# Side-chain swaps in a nanobody against UPF0235 protein EYP97_04080

The target, EYP97_04080 from Actinomycetota: MTRRVSDLTGLWCVLEVRVTPNARRNDVRLVEGTIRIRVGAAPEDGRATEAARRALARALGLRRPAVNLEVGATSRTKRFRVNGIDGSEALRRLAG

The starting nanobody: EVQLVESGGGLVQAGGSLRLFCAASGFTFSDYDFAWLRQAPGKRREWVAYINRDGRTNYADSVRDRFTISRDNAKNTVSLQMNSLKPEDTAIYFCAAFYFEREPGGGSYLVGFHWGQGTQVTVSS

The predicted pose of the binder on its target:
């Protein structure tokens, strides 16, 4: 199995996010301790979830395979597993 | 019970300096990351500065090189030194604490976060 550079650290975290579908703009914001993601995609058929996954990866500066849905396929509150960085580093990147 | 109490706010003239303090109790201080956030009238609460357990920091671009976050694990305090203050720095400033539970194999989860009631900073021209 070929490992990616991000996998070589062995670090990972789980991030809980709140997703708002059908938004006018895409963004990822850290609001206090809550990660809020707005996406233009509709909530049906996993489209908002996939848009949120991509937006989160981009905001963290990670490749898309590093971010995967763990829980919340049908919920606005979702948990994403993030490989390559720990939670402290993830929040630091989203702060600012 | 986890408590964060901010102090040191007040009125200061533009160009001046102010130092904020955050006293933390009810948890093992050295296990937490800390941040300062601020909320100006009519605006969302925004990040100002972040410091993790090992002392690595991040700053909002608007305060970089003017503000310094630091922590004192012996006194259970976090501070924010604010220099060259501008009227746009006027806001309520909040101390926040973030706890991550670590798992074998490099995993971590945000388990808790807390913030205080805030301290007002007003910068006059």
């Amino acid at each position: 199995m070929t490992r990616r550079v991000s996998d070589l650290t062995g670090l990972w975290c789980v991030l809980e996010v709140r997703v708002t579908p059908n938004a006018r703009r895409n963004d990822v914001r850290l609001v206090e301790g809550t990660i809020r993601i707005r996406v233009g995609a509709a909530p049906e058929d996993g489209r908002a979830t996939e848009a949120a996954r991509r937006a989160l990866a981009r905001a963290l500066g990670l490749r898309r395979p590093a971010v995967n849905l763990e829980v919340g396929a049908t919920s606005r509150t979702k948990r994403f597993r993030v490989n390559g960085i720990d939670g402290s580093e993830a929040l630091r990147r989203l702060a600012g | 019970e986890v408590q964060l109490v901010e102090s040191g706010g007040g009125l200061v003239q533009a160009g001046g300096s102010l130092r904020l303090f955050c006293a933390a109790s009810g948890f093992t201080f050295s296990d937490y990351d800390f941040a300062w956030l601020r909320q100006a009238p009519g605006k969302r609460r925004e990040w100002v500065a972040y410091i993790n357990r090992d002392g690595r920091t991040n700053y909002a671009d608007s305060v970089r090189d003017r503000f310094t976050i630091s922590r004192d694990n012996a006194k259970n305090t976090v501070s924010l030194q604010m220099n060259s203050l501008k009227p746009e720095d006027t806001a309520i400033y909040f101390c926040a604490a973030f706890y991550f539970e670590r798992e074998p194999g490099g995993g971590s989860y945000l388990v808790g976060f807390h913030w205080g009631q805030g301290t007002q900073v007003t910068v006059s021209s």

The site combined a target helix bearing Gly87, Ser88, Leu91 and Arg92, a strand bearing Trp12 and Val14, and the stretch from Arg29 to Gly33. The nanobody's three binding loops, CDR1 to CDR3, all met the helix. CDR3 also ran along the strand, while framework residues reached the target's Leu30 and Glu32.

Every structure and binding outcome here was computed rather than measured. Numbering is sequential along each chain and follows no antibody scheme.

## Mutant 1: Y109G

The predicted affinity with Y109G trailed that of the running best, the starting design. In CDR3, Tyr109 had rested against the target's Trp12 and Val14. Glycine offers no side chain to cover that surface, a plausible cost, although the mutant could not be placed reliably.

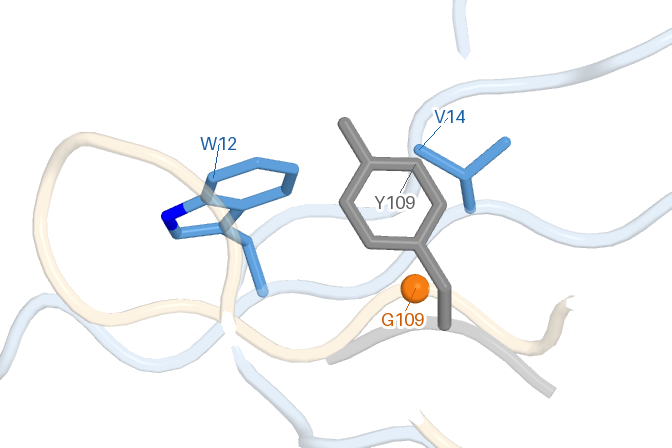
Y109G beside target Trp12 and Val14, with the old side chain in gray, the new residue in orange and target residues in blue. These views use one predicted model apiece and draw its polar contacts as dashes; the text follows the consensus of the predictions, so the two can differ.

## Mutant 2: F100T and G106V

Carrying F100T and G106V, the binder was severely impaired in modelled binding. Within CDR3, Phe100 had covered the target's Gly87, Ser88 and Leu91, and Gly106 had shared a backbone hydrogen bond with target Trp12. No dependable complex emerged, and this pairing could not apportion the blame.

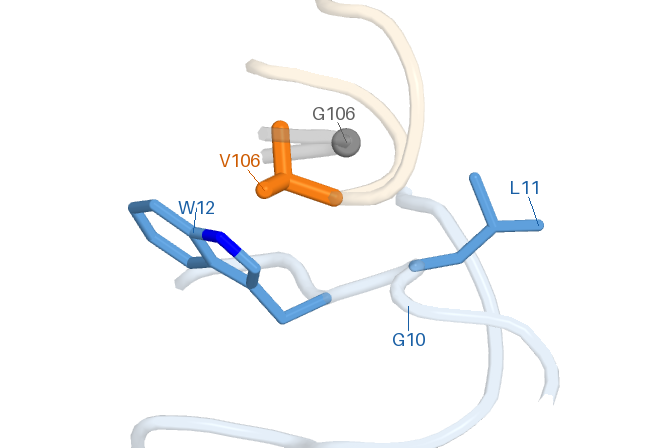
G106V, laid onto the earlier design's pose, near target Gly10, Leu11 and Trp12.

## Mutant 3: Y109D

The binder bearing Y109D was predicted to engage the target far less tightly than the running best. Its placement was uncertain, but short, charged aspartate probably could not replace tyrosine's packing against target Trp12 and Val14.

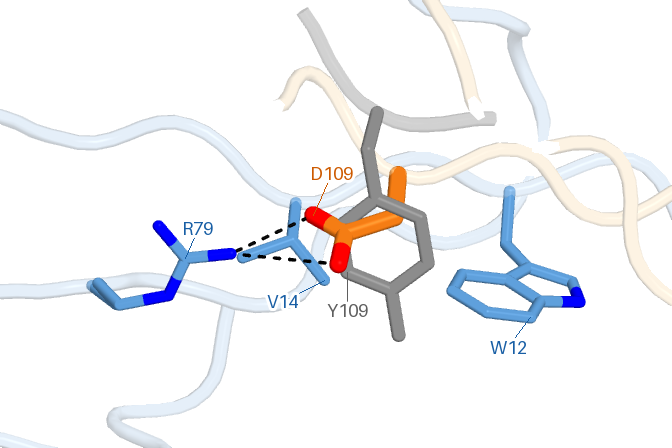
Y109D with target Trp12, Val14 and Arg79.

## Mutant 4: F113Q

With F113Q, computed binding improved greatly, and this mutant became the running best. Phe113 in CDR3 had lain against target Gly33, whereas glutamine only grazed Glu32 and Gly33. A polar side chain may suit that acidic loop better, but the contacts alone did not explain so large a gain.

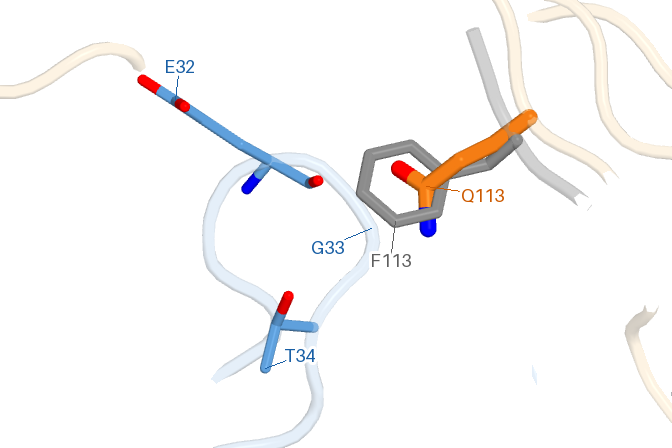
F113Q beside target Glu32, Gly33 and Thr34.

## Mutant 5: D33S and G107Y

The expected effect of D33S with G107Y was much weaker binding. Asp33 in CDR1 had hydrogen-bonded to target Ser88, and Gly107 in CDR3 had brushed target Trp12. A lost bond or a crowded loop could have been responsible, but there was no trustworthy structure to consult.

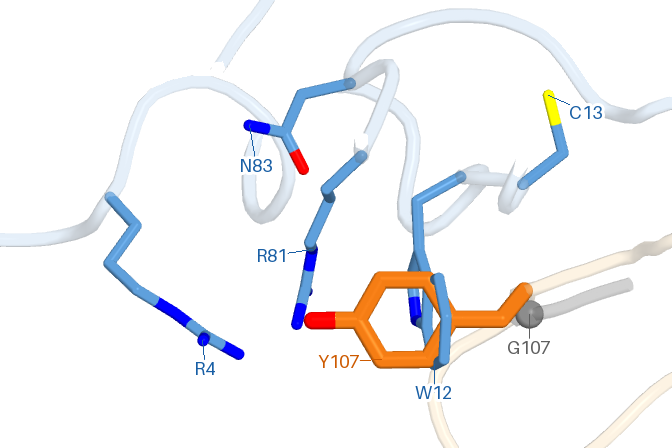
G107Y, laid onto the earlier design's pose, among target Arg4, Trp12, Cys13, Arg81 and Asn83.

## Mutant 6: N58D and F100I

The predicted affinity conferred by N58D and F100I fell far below that of the running best. Asn58 in CDR2 had leaned on target Arg92 and hydrogen-bonded to its backbone. Aspartate lacks asparagine's donor group, and isoleucine lacks the ring that binder Phe100 laid on the helix. Either loss might have mattered, and the binding geometry was unresolved.

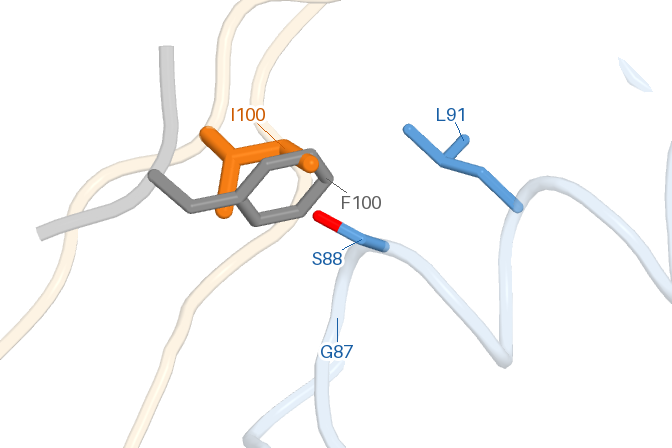
F100I facing target Gly87, Ser88 and Leu91.

## Mutant 7: E103F

Carrying E103F, the binder was essentially unchanged in predicted binding, so the running best stood. At this CDR3 position, glutamate and phenylalanine alike only skimmed target Trp12. Elsewhere, binder Arg56 lost its packing against target Arg92.

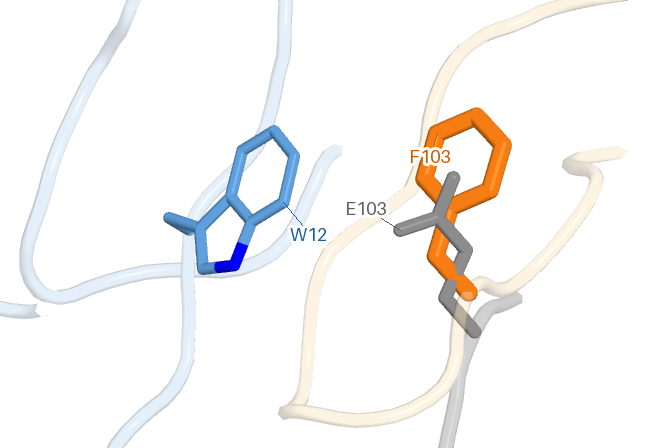
E103F next to target Trp12.

## Mutant 8: F100Y and S108L

The binder bearing F100Y and S108L was modelled as holding the target far less tightly than the running best. Ser108 in CDR3 had paired its backbone with target Trp12 and Val14 and hydrogen-bonded to the backbone of Gly87. Both swaps added bulk, perhaps too much, though no convincing arrangement was found.

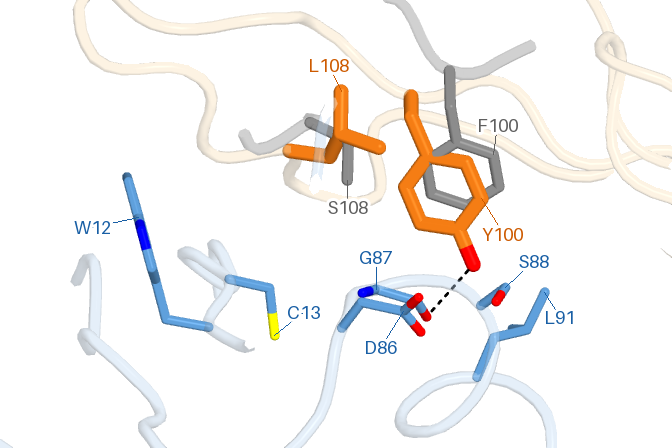
S108L and F100Y among target Trp12, Cys13, Asp86, Gly87, Ser88 and Leu91.

## Mutant 9: S108D

With S108D, computed binding deteriorated versus the running best. Aspartate preserved the hydrogen bonds to target Trp12, Val14 and Gly87 but pressed against the target's Asp86. Repulsion between the two acids probably outweighed a new salt bridge from binder Arg53 to that same Asp86.

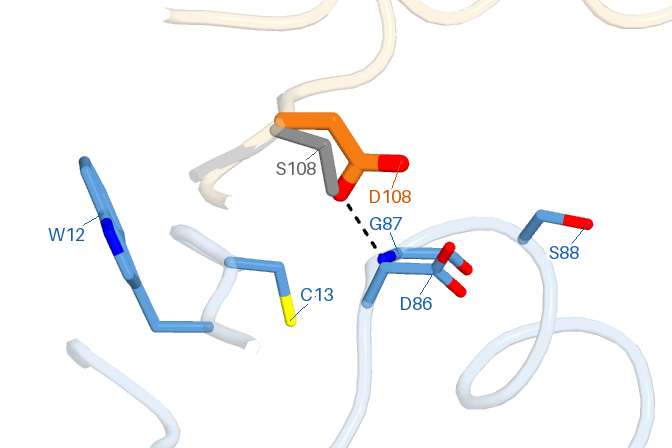
S108D near target Trp12, Asp86 and Gly87.

## Mutant 10: D33G and S108M

The predicted effect of D33G with S108M was a steep loss of binding. One swap removed the side chain that had bonded to target Ser88, and the other put a long side chain where the binder paired with the target's strand. The complex was too uncertain to interpret, and neither swap was isolated.

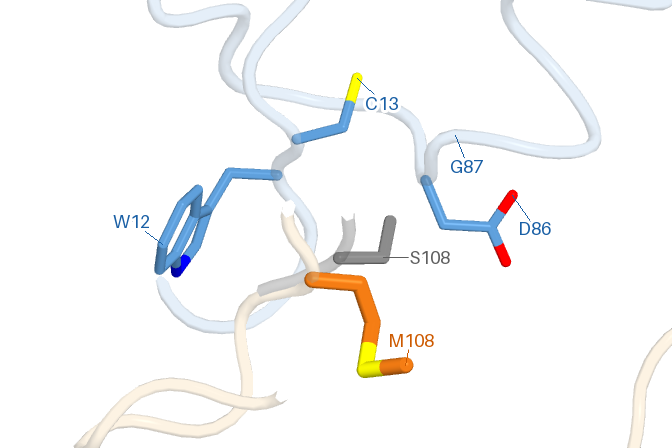
S108M near target Trp12, Cys13, Asp86 and Gly87.

## Mutant 11: Y50Q

The modelled affinity with Y50Q lagged far behind that of the running best. Tyr50 in CDR2 had spanned Leu91, Arg92 and Ala95 on the target helix. The mutant found no reliable fit, suggesting that flexible, polar glutamine was a poor substitute for the broad ring.

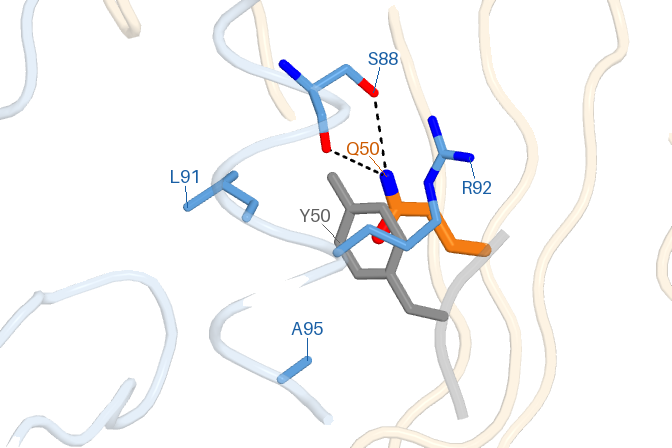
Y50Q facing target Ser88, Leu91, Arg92 and Ala95.

## Mutant 12: S108H

Carrying S108H, the binder was greatly impaired in predicted binding. Serine's hydrogen bonds to target Trp12, Val14 and Gly87 could no longer be assessed, as the docking was unclear. Every mutant with a larger residue here had fared worse, which suggested limited room between strand and helix.

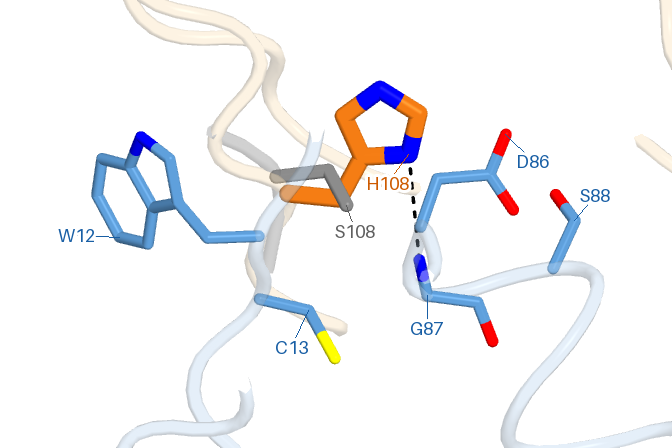
S108H near target Trp12, Asp86 and Gly87.

## Mutant 13: F100T

The binder bearing F100T alone was expected to grip the target far less tightly than the running best. No credible complex remained, presumably because small, polar threonine could not cover target Gly87, Ser88 and Leu91. This swap could therefore have accounted for mutant 2, though that did not clear G106V.

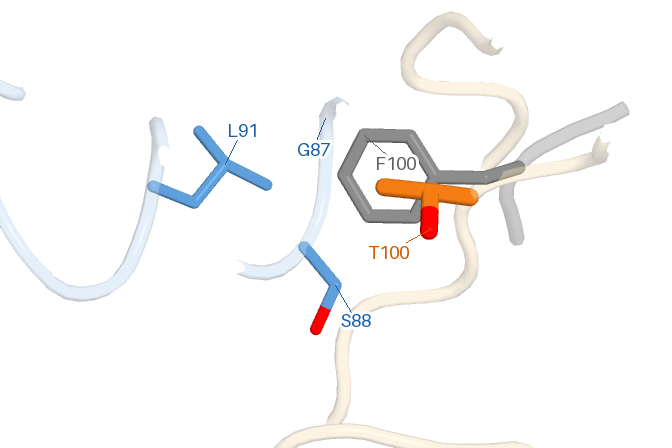
F100T facing target Gly87, Ser88 and Leu91.

## Mutant 14: N52S and Y109E

With N52S and Y109E, predicted binding improved, and both joined F113Q in the running best. In CDR2, Asn52 had lightly touched target Ser88 and Arg92, while serine brushed only Ser88. Binder Glu109 kept tyrosine's contact with target Val14 and added a salt bridge to Arg79. Binder Arg56 also moved its packing from target Arg92 to Glu89.

Glutamate, one carbon longer than aspartate, may have supplied reach and packing that Y109D and Y109G lacked. However, those mutants predated F113Q, and neither new swap was tested alone.

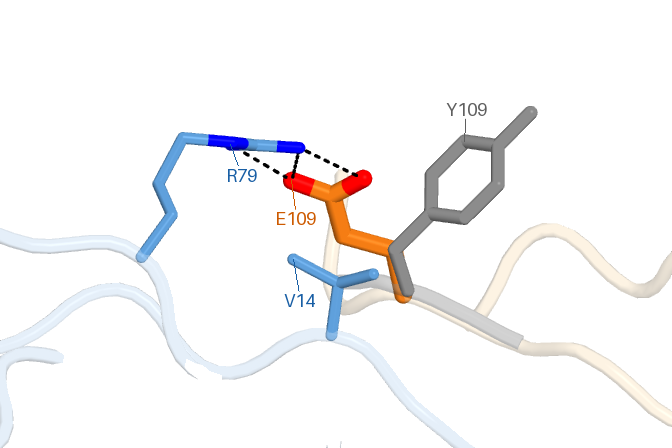
Y109E with target Val14 and Arg79.

## Mutant 15: E103F

The computed effect of E103F was now stronger binding, and the swap entered the running best. Phenylalanine settled against target Trp12, which glutamate had scarcely reached, and framework Trp47 gained a hydrogen bond to the backbone of target Glu32. The contrast with mutant 7 suggested that the benefit depended on N52S, Y109E or both.

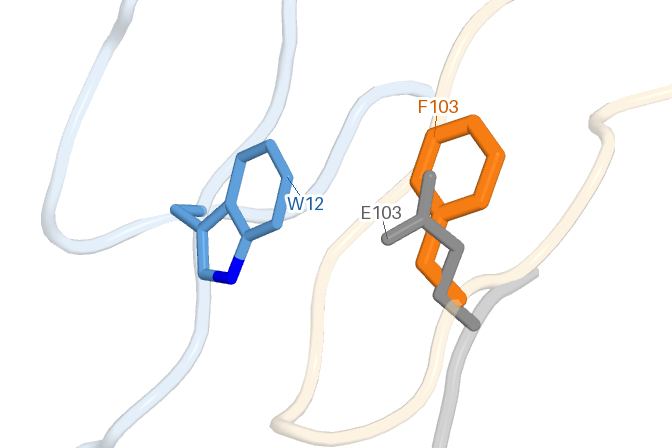
E103F next to target Trp12.

## Mutant 16: F100L

The predicted affinity conferred by F100L fell far short of the running best's. Leucine still contacted target Gly87, Ser88 and Leu91, but the nanobody shifted. Its Trp47 and Tyr50 gained helix contacts, while its Asp33 lost the hydrogen bond to target Ser88 and its Arg45 lost the salt bridge to target Glu32. Phenylalanine's flat ring apparently helped seat the whole binder.

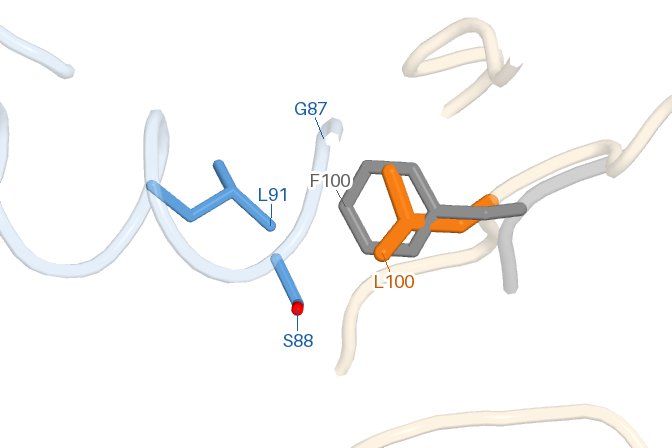
F100L facing target Gly87, Ser88 and Leu91.

## The best design and what this target wants

The overall best carried N52S, E103F, Y109E and F113Q. Its interface was confidently modelled, and its predicted binding far exceeded that of the start.

Its sequence: EVQLVESGGGLVQAGGSLRLFCAASGFTFSDYDFAWLRQAPGKRREWVAYISRDGRTNYADSVRDRFTISRDNAKNTVSLQMNSLKPEDTAIYFCAAFYFERFPGGGSELVGQHWGQGTQVTVSS

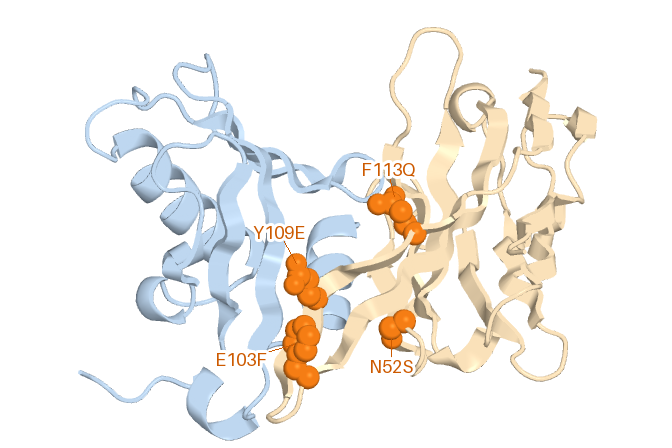
The final complex, with the target pale blue, the binder pale orange and the side chains changed by N52S, E103F, Y109E and F113Q as orange spheres.

The predictions favored aromatic cover for the target helix, from binder Tyr50 and Phe100, and a small, uncharged serine at binder position 108, where the backbones paired. They also favored glutamine over phenylalanine at 113 and, in combination, Ser52, Glu109 reaching target Arg79, and Phe103 against target Trp12. Binder Asp33, Asn58, Gly106 and Gly107 looked worth keeping, though they were changed only in double mutants.

They disfavored giving up the rings at binder positions 50 and 100, even for leucine at 100, adding bulk or negative charge at 108, and shortening 109 to glycine or aspartate.